Client: The target is a CYTH domain-containing protein from Bilateria: MLRNVEIKAKVRNLDDIVSRAKKLSKSEGTWIKQDDVFFRVPQGRLKLRTFEDRTAELIFYDRPEGDGPKLSEYEKYTFPDGSKITSILTHALGVKGYVKKDRQLFMVGQTRVHIDHVEDLGNFMELEVST

The starting minibinder is: QNKNDIDLSDQIKFDKEGLGSKEYNKKLIKIVKKKKKKTKDKEEKKGLKKIIKTMKELLGVDDDQ

Backbone model:
């Protein structure tokens, strides 16, 4: 069981927040494409996150209700190629939806700063700390 | 497909301002501080402390006036 403390917020001034993140992290950030497929499950949330190099992560997590920062507890399994497991889970469970994003990751001490460009939804910032 | 419900459920919702507004940034930090004060789990509290520090540095909010 893995644990993150996280908060997400919508970003209005993308250039400003990116410039600040670059300065604070002393880096240009790391670009990560994430294609998430969410499956229909009776409890919790189950998604398969596929990366540009075809590797994939199957992630199960529960989501507490309420506003504000969240303690996220999750289980993860990594595949060298996600195409077969995607097909199996699609046929077995059905797809609830898709989320595609381009993520720019900055490391600020032990905090992961994500600036996410989410297709059809806009720009978001997520801060995460592993606990 | 219902993208809004899947990804945005974790978003703190305020008016339409979002990050970049001085008032919104301060409100967001206050919400995280309130969560930290109420949280009993020591490791969660440590994580929230780190998030607050990063938010202040990133958003330019000076907490001690």
């Amino acid at each position: 069981m893995l644990r993150n403390v996280e908060i997400k917020a919508k970003v209005r001034n993308l250039d400003d927040i990116v410039s600040r993140a670059k300065k604070l992290s002393k880096s240009e950030g790391t670009w990560i494409k994430q294609d998430d497929v969410f499956f229909r499950v009776p409890q919790g949330r189950l998604k398969l996150r596929t990366f540009e190099d075809r590797t994939a992560e199957l992630i199960f997590y529960d989501r507490p209700e309420g506003d504000g920062p969240k303690l996220s507890e999750y289980e993860k399994y990594t595949f060298p190629d996600g195409s077969k497991i995607t097909s199996i889970l699609t046929h077995a469970l059905g797809v609830k939806g898709y989320v595609k994003k381009d993520r720019q990751l900055f490391m600020v001490g032990q905090t992961r700063v994500h600036i996410d460009h989410v297709e059809d939804l806009g720009n978001f910032m997520e801060l995460e700390v592993s606990t | 497909q219902n993208k809004n419900d899947i990804d945005l459920s974790d978003q703190i919702k305020f008016d339409k301002e979002g990050l970049g507004s001085k008032e919104y940034n301060k409100k967001l930090i206050k919400i995280v501080k309130k969560k930290k004060k109420k949280t009993k789990d020591k490791e969660e509290k440590k994580g929230l402390k780190k998030i607050i520090k990063t938010m202040k540095e990133l958003l330019g909010v000076d907490d001690d006036q």

Consultant: All structures and effects on binding here are computed, not measured.

Client: What does D10S do, in the loop after the binder's first helix?

Consultant: It is expected to make little difference, so the starting design remains the current lead. Ser10 rests against target Lys70, giving up a salt bridge to Arg63 but escaping the like charge of Glu6. These effects may cancel.

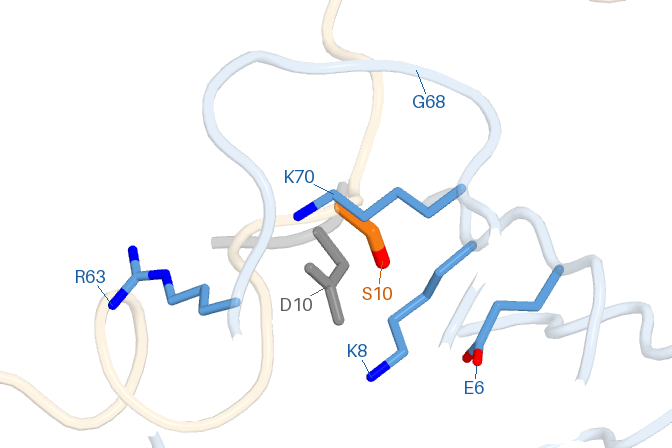
D10S, with the old side chain gray, the new one orange, and target residues including Glu6, Arg63 and Lys70 blue. Throughout, dashed lines are the polar contacts of just the one model drawn; only those that persist from model to model count as bonds in the text.

Client: And Q1E/D7Y, at the N-terminus and in the first helix?

Consultant: The pair is expected to help and becomes the current lead. Asp7 forms salt bridges with target Lys8 and Lys101; Tyr7 instead makes a backbone hydrogen bond to Lys8 and lies against Val99, Val118, Leu121 and Phe124. Binder position 1 lets go of target Tyr98. Covering a hydrophobic patch with a ring plausibly pays, but neither substitution is tested alone.

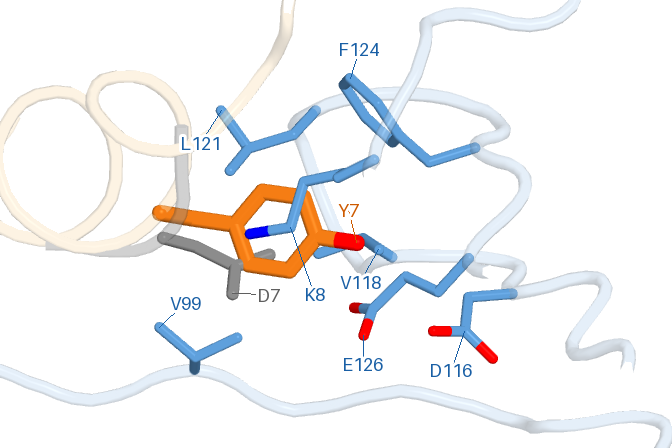
D7Y among target Lys8, Val99, Val118, Leu121 and Phe124.

Client: What about reversing a first-helix charge with K3E?

Consultant: No real change is expected, and Lys3 stays. Glu3 loses the salt bridge to target Asp120 and contacts with Glu119 and Leu121, but meets Gly97 and Tyr98, perhaps compensating.

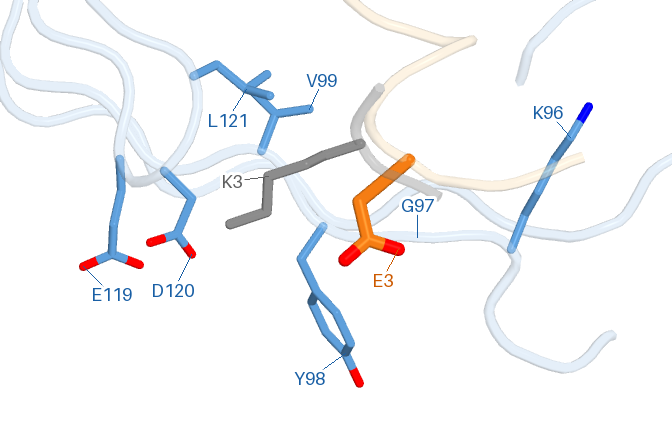
K3E near target Gly97, Tyr98, Asp120 and Leu121.

Client: Does I6L, in the same helix, matter?

Consultant: It is expected to be neutral and is not kept. Leucine, similarly sized and hydrophobic, preserves the contacts with target Phe38, Lys96 and Gly97 and the backbone hydrogen bond to Arg45.

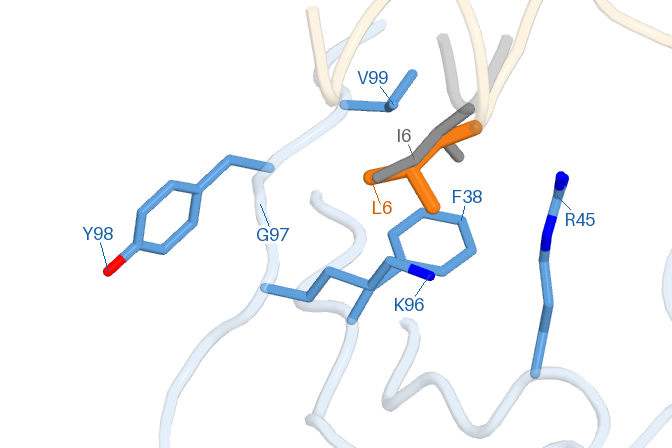
I6L beside target Phe38, Arg45 and Lys96.

Client: How about I6W/I31N, which also alters the second helix?

Consultant: That design is expected to hurt, so it is dropped. Trp6 retains isoleucine's packing partners but loses the bond to target Arg45, and binder Tyr7 loses its backbone bond to target Lys8. Binder position 31 gives up faint contact with target Gly68 and Pro69. The bulky ring may displace the first helix, though Asn31 could also be responsible.

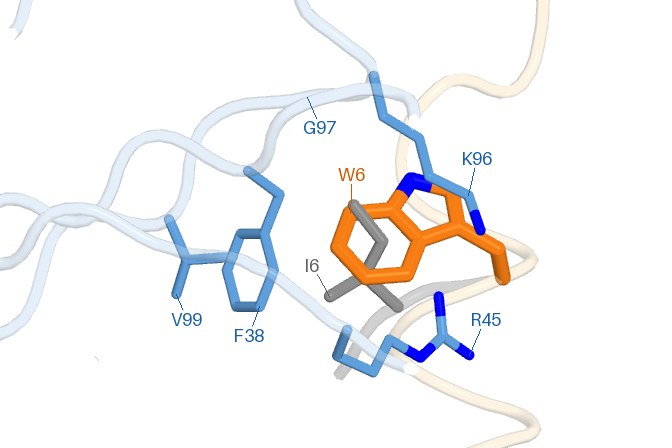
I6W beside target Phe38, Arg45 and Gly97.

Client: And K35R, in the second helix?

Consultant: Predicted binding holds steady, and Lys35 stays. Either long, positive side chain leans on target Pro69.

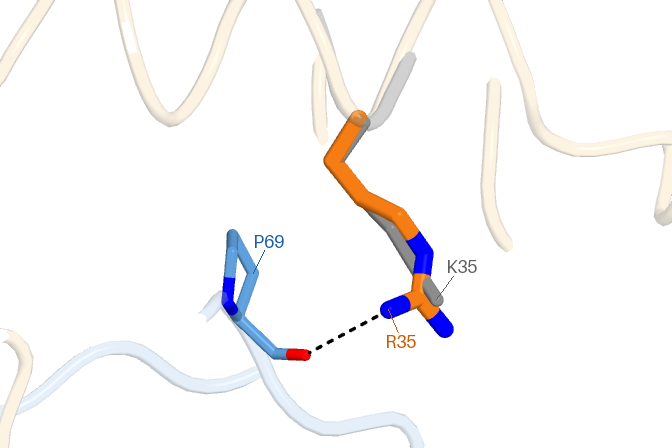
K35R with target Pro69.

Client: What if position 3 turns hydrophobic, with K3L?

Consultant: It is expected neither to help nor to hurt, and is set aside. Leu3 trades target Glu119, Asp120 and Leu121 for Gly97, Tyr98 and Val99. As with K3E, the salt bridge looks replaceable.

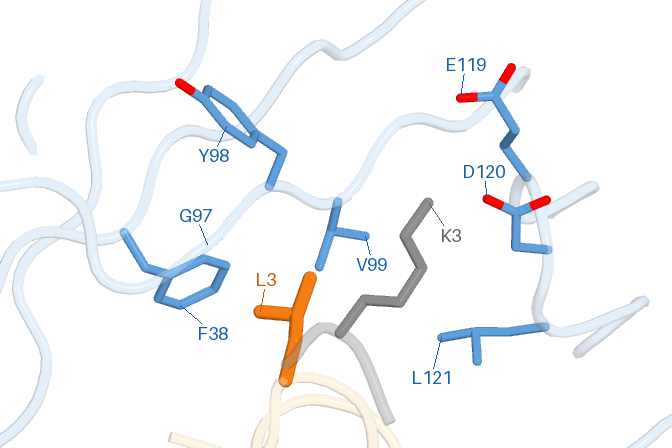
K3L near target Tyr98, Val99 and Asp120.

Client: What comes of T54Y/G60Y, in the third helix and the loop beyond?

Consultant: Together they are expected to hurt badly and are discarded. Tyr54 still touches target Val108 and Thr111 and reaches Leu24, but threonine's hydrogen bond to Thr111 disappears, as does binder Lys50's to target Gln110. Position 60 only grazes target Arg20 either way. Crowding at 54 or lost glycine flexibility at 60 could explain it.

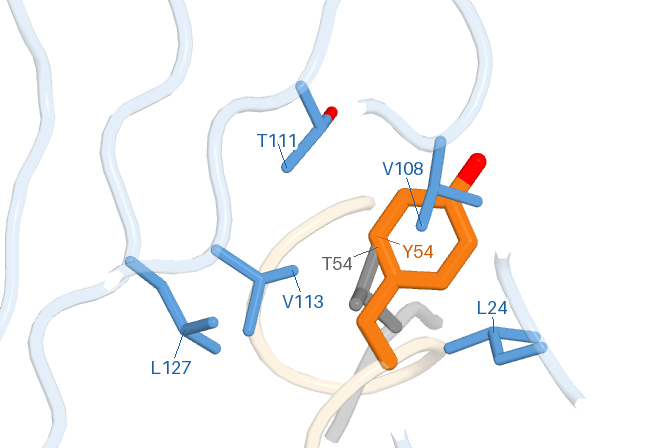
T54Y among target Leu24, Val108 and Thr111.

Client: How does D10S fare now that the binder carries Tyr7?

Consultant: Again the expected effect is negligible, and Asp10 stays. Salt bridges to target Lys8, Arg45 and Arg63 give way to a hydrogen bond with Lys8, suggesting that those charge pairs bring little net benefit.

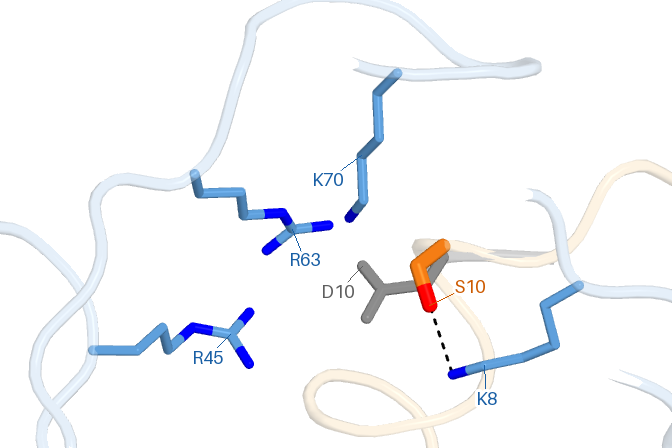
D10S near target Lys8, Arg45 and Arg63.

Client: And L58H, late in the third helix?

Consultant: This is expected to hurt severely, so Leu58 stays. Leucine nestles among target Ile17, Arg20, Ala21, Leu24 and Met125. Histidine instead hydrogen-bonds to target Asp16 and the Arg12 backbone, and the binder shifts. That largely hydrophobic site probably suits a polar ring poorly.

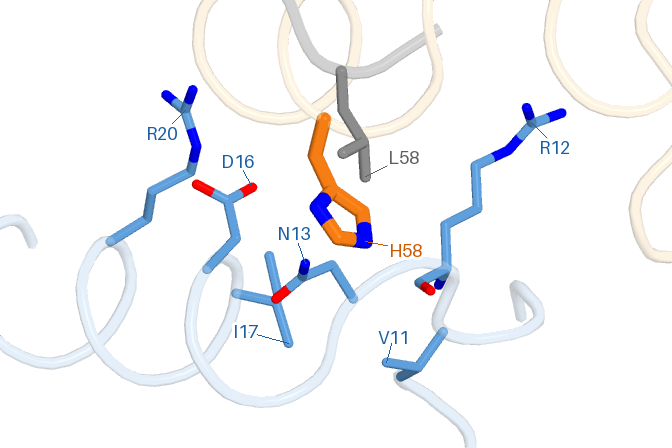
L58H near target Arg12, Asp16, Ile17 and Arg20, with the old binder overlaid on the new pose.

Client: What about two loop substitutions, N2T/D10S?

Consultant: They are expected to leave binding much the same, and neither is kept. Thr2 loses a marginal touch on target Lys96 and Gly97, while Ser10 again swaps salt bridges for a hydrogen bond to target Lys8.

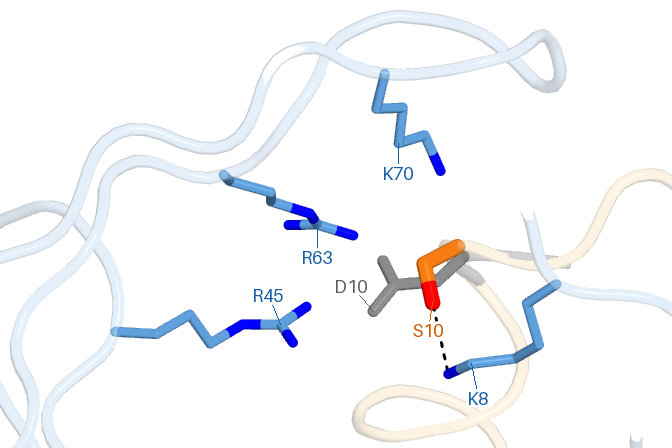
D10S with target Lys8, Arg45, Arg63 and Lys70.

Client: What does S21D do in the second helix?

Consultant: It is expected to help, and joins Q1E/D7Y in the current lead. Serine hardly reaches target Arg12, whereas aspartate settles against it in a salt bridge, the likely source of the gain. Nearby, binder Tyr24 gains a hydrogen bond to the backbone of target Lys10.

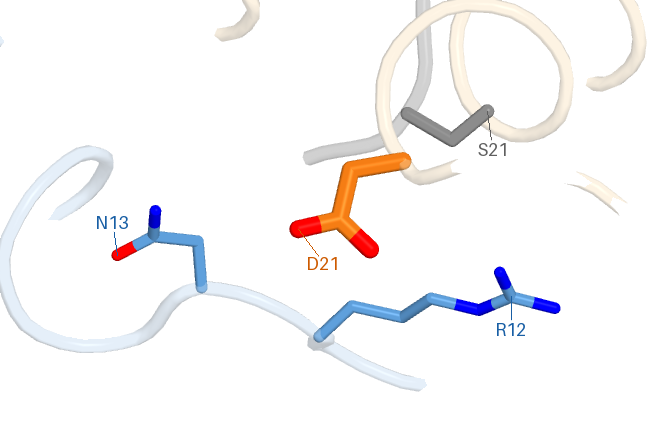
S21D beside target Arg12 and Asn13.

Client: And G47A, in the third helix?

Consultant: The added methyl is expected to hurt, so Gly47 stays. Alanine makes fuller contact with target Val5 and Val129, which does not itself explain the result. Distant contacts rearrange, including loss of binder Tyr24's bond to target Lys10, so the fit may be disturbed.

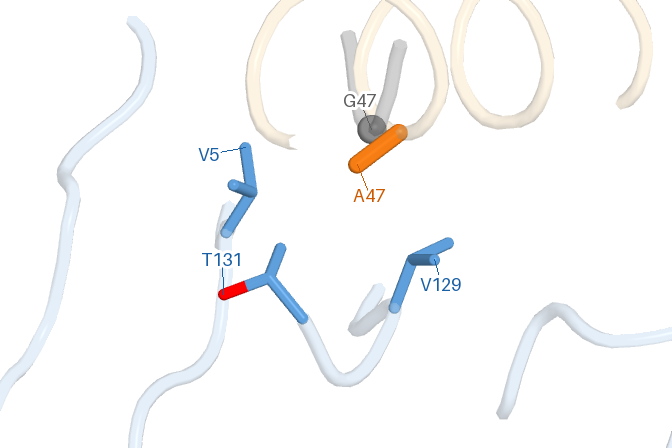
G47A near target Val5 and Val129.

Client: How does Q11G/I12Y do, in the loop after the first helix?

Consultant: It is expected to hurt and is not adopted. Ile12 contacts target Ile7, Gly68 and Pro69 and pairs backbones with Lys8. Tyr12 moves to target Val118, Leu121 and Phe124, the patch binder Tyr7 covers in the current lead, and the binder repositions. Gly11 keeps little contact with target Lys8. Either substitution could contribute.

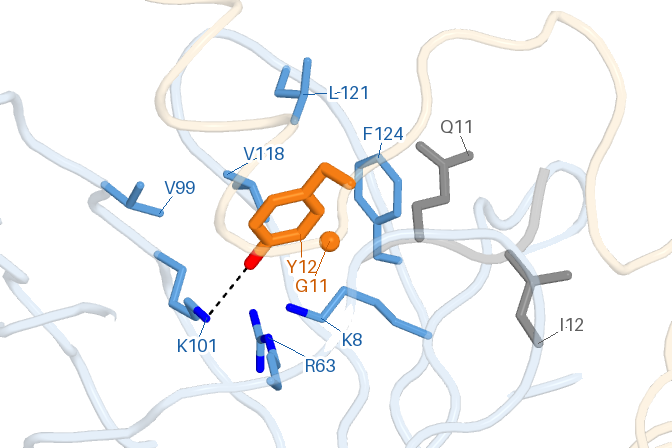
Q11G/I12Y near target Lys8, Lys101 and Phe124, with the old binder overlaid on the new pose.

Client: What about K16Y, further along that loop?

Consultant: It is expected to hurt greatly, and Lys16 stays. Both side chains merely brush target Arg12, so their own contacts do not explain it. Binder Leu19 and Asp21 lose their bonds to that arginine, suggesting an indirect effect on the loop's shape.

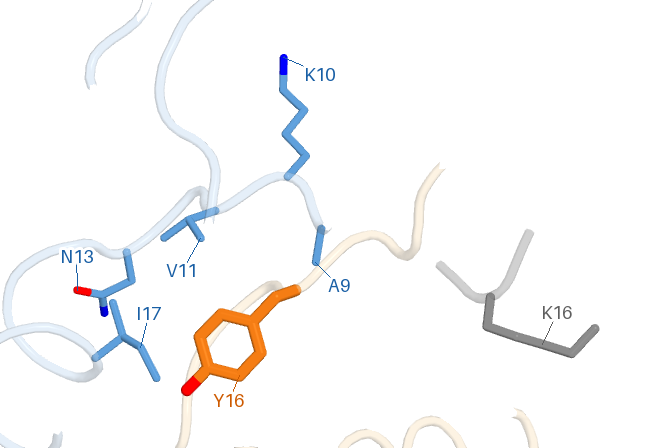
K16Y near target Lys10, Val11 and Asn13, with the old binder overlaid on the new pose.

Client: And E57V, in the third helix?

Consultant: No appreciable effect is expected, so Glu57 stays. Both residues lie against target Leu24, a contact that apparently needs no charge.

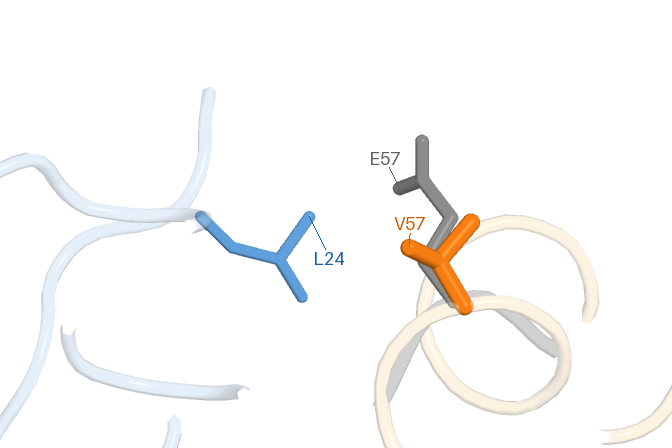
E57V with target Leu24.

Client: What does Q11G do alone?

Consultant: By itself it is expected to hurt, and is rejected. Glutamine's packing against target Lys8 mostly vanishes, and binder Asp21 loses its salt bridge to target Arg12. Glycine may loosen the loop, so the Q11G/I12Y result cannot simply be blamed on tyrosine.

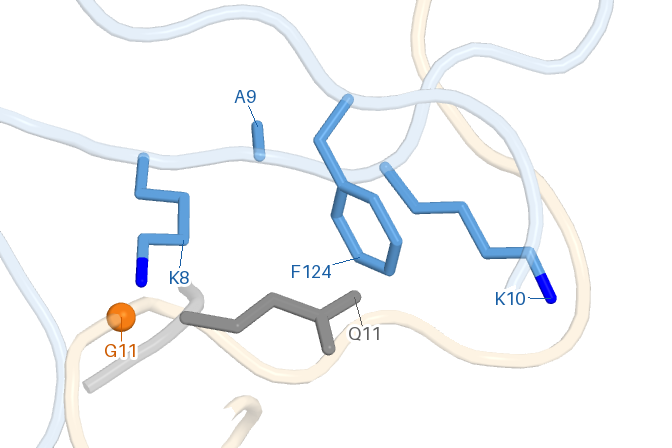
Q11G near target Lys8, Ala9 and Lys10.

Client: Which design comes out best overall?

Consultant: The one carrying Q1E/D7Y/S21D, whose interface is confidently modelled and which is predicted to bind better than the start: ENKNDIYLSDQIKFDKEGLGDKEYNKKLIKIVKKKKKKTKDKEEKKGLKKIIKTMKELLGVDDDQ

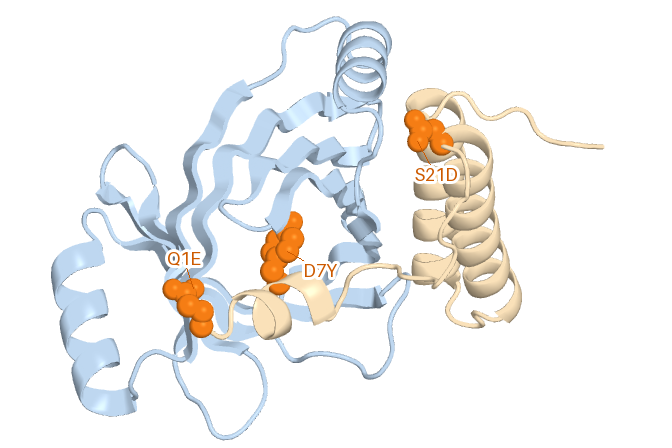
The whole complex, target pale blue and binder pale orange, with the Q1E/D7Y/S21D side chains as orange spheres.

Client: So what does this target want from a binder?

Consultant: The predictions favor an aromatic residue at binder position 7, tested only alongside Glu1, over target Val99, Val118, Leu121 and Phe124, and an acidic one at 21 facing target Arg12. They also favor aliphatic side chains: isoleucine or leucine at 6 against target Phe38, and leucine at 58 near target Ile17 and Leu24. Binder Ile12 and Thr54 combine packing with hydrogen bonds, though neither is varied alone, and the untested Ile51 adds hydrophobic contact.

Binder positions 3, 10, 35 and 57 tolerate the substitutions tried, so not every salt bridge appears to matter. The predictions disfavor histidine at 58, glycine at 11, alanine at 47, tyrosine at 16, and the paired substitutions that put large rings at 6, 12, or 54 and 60.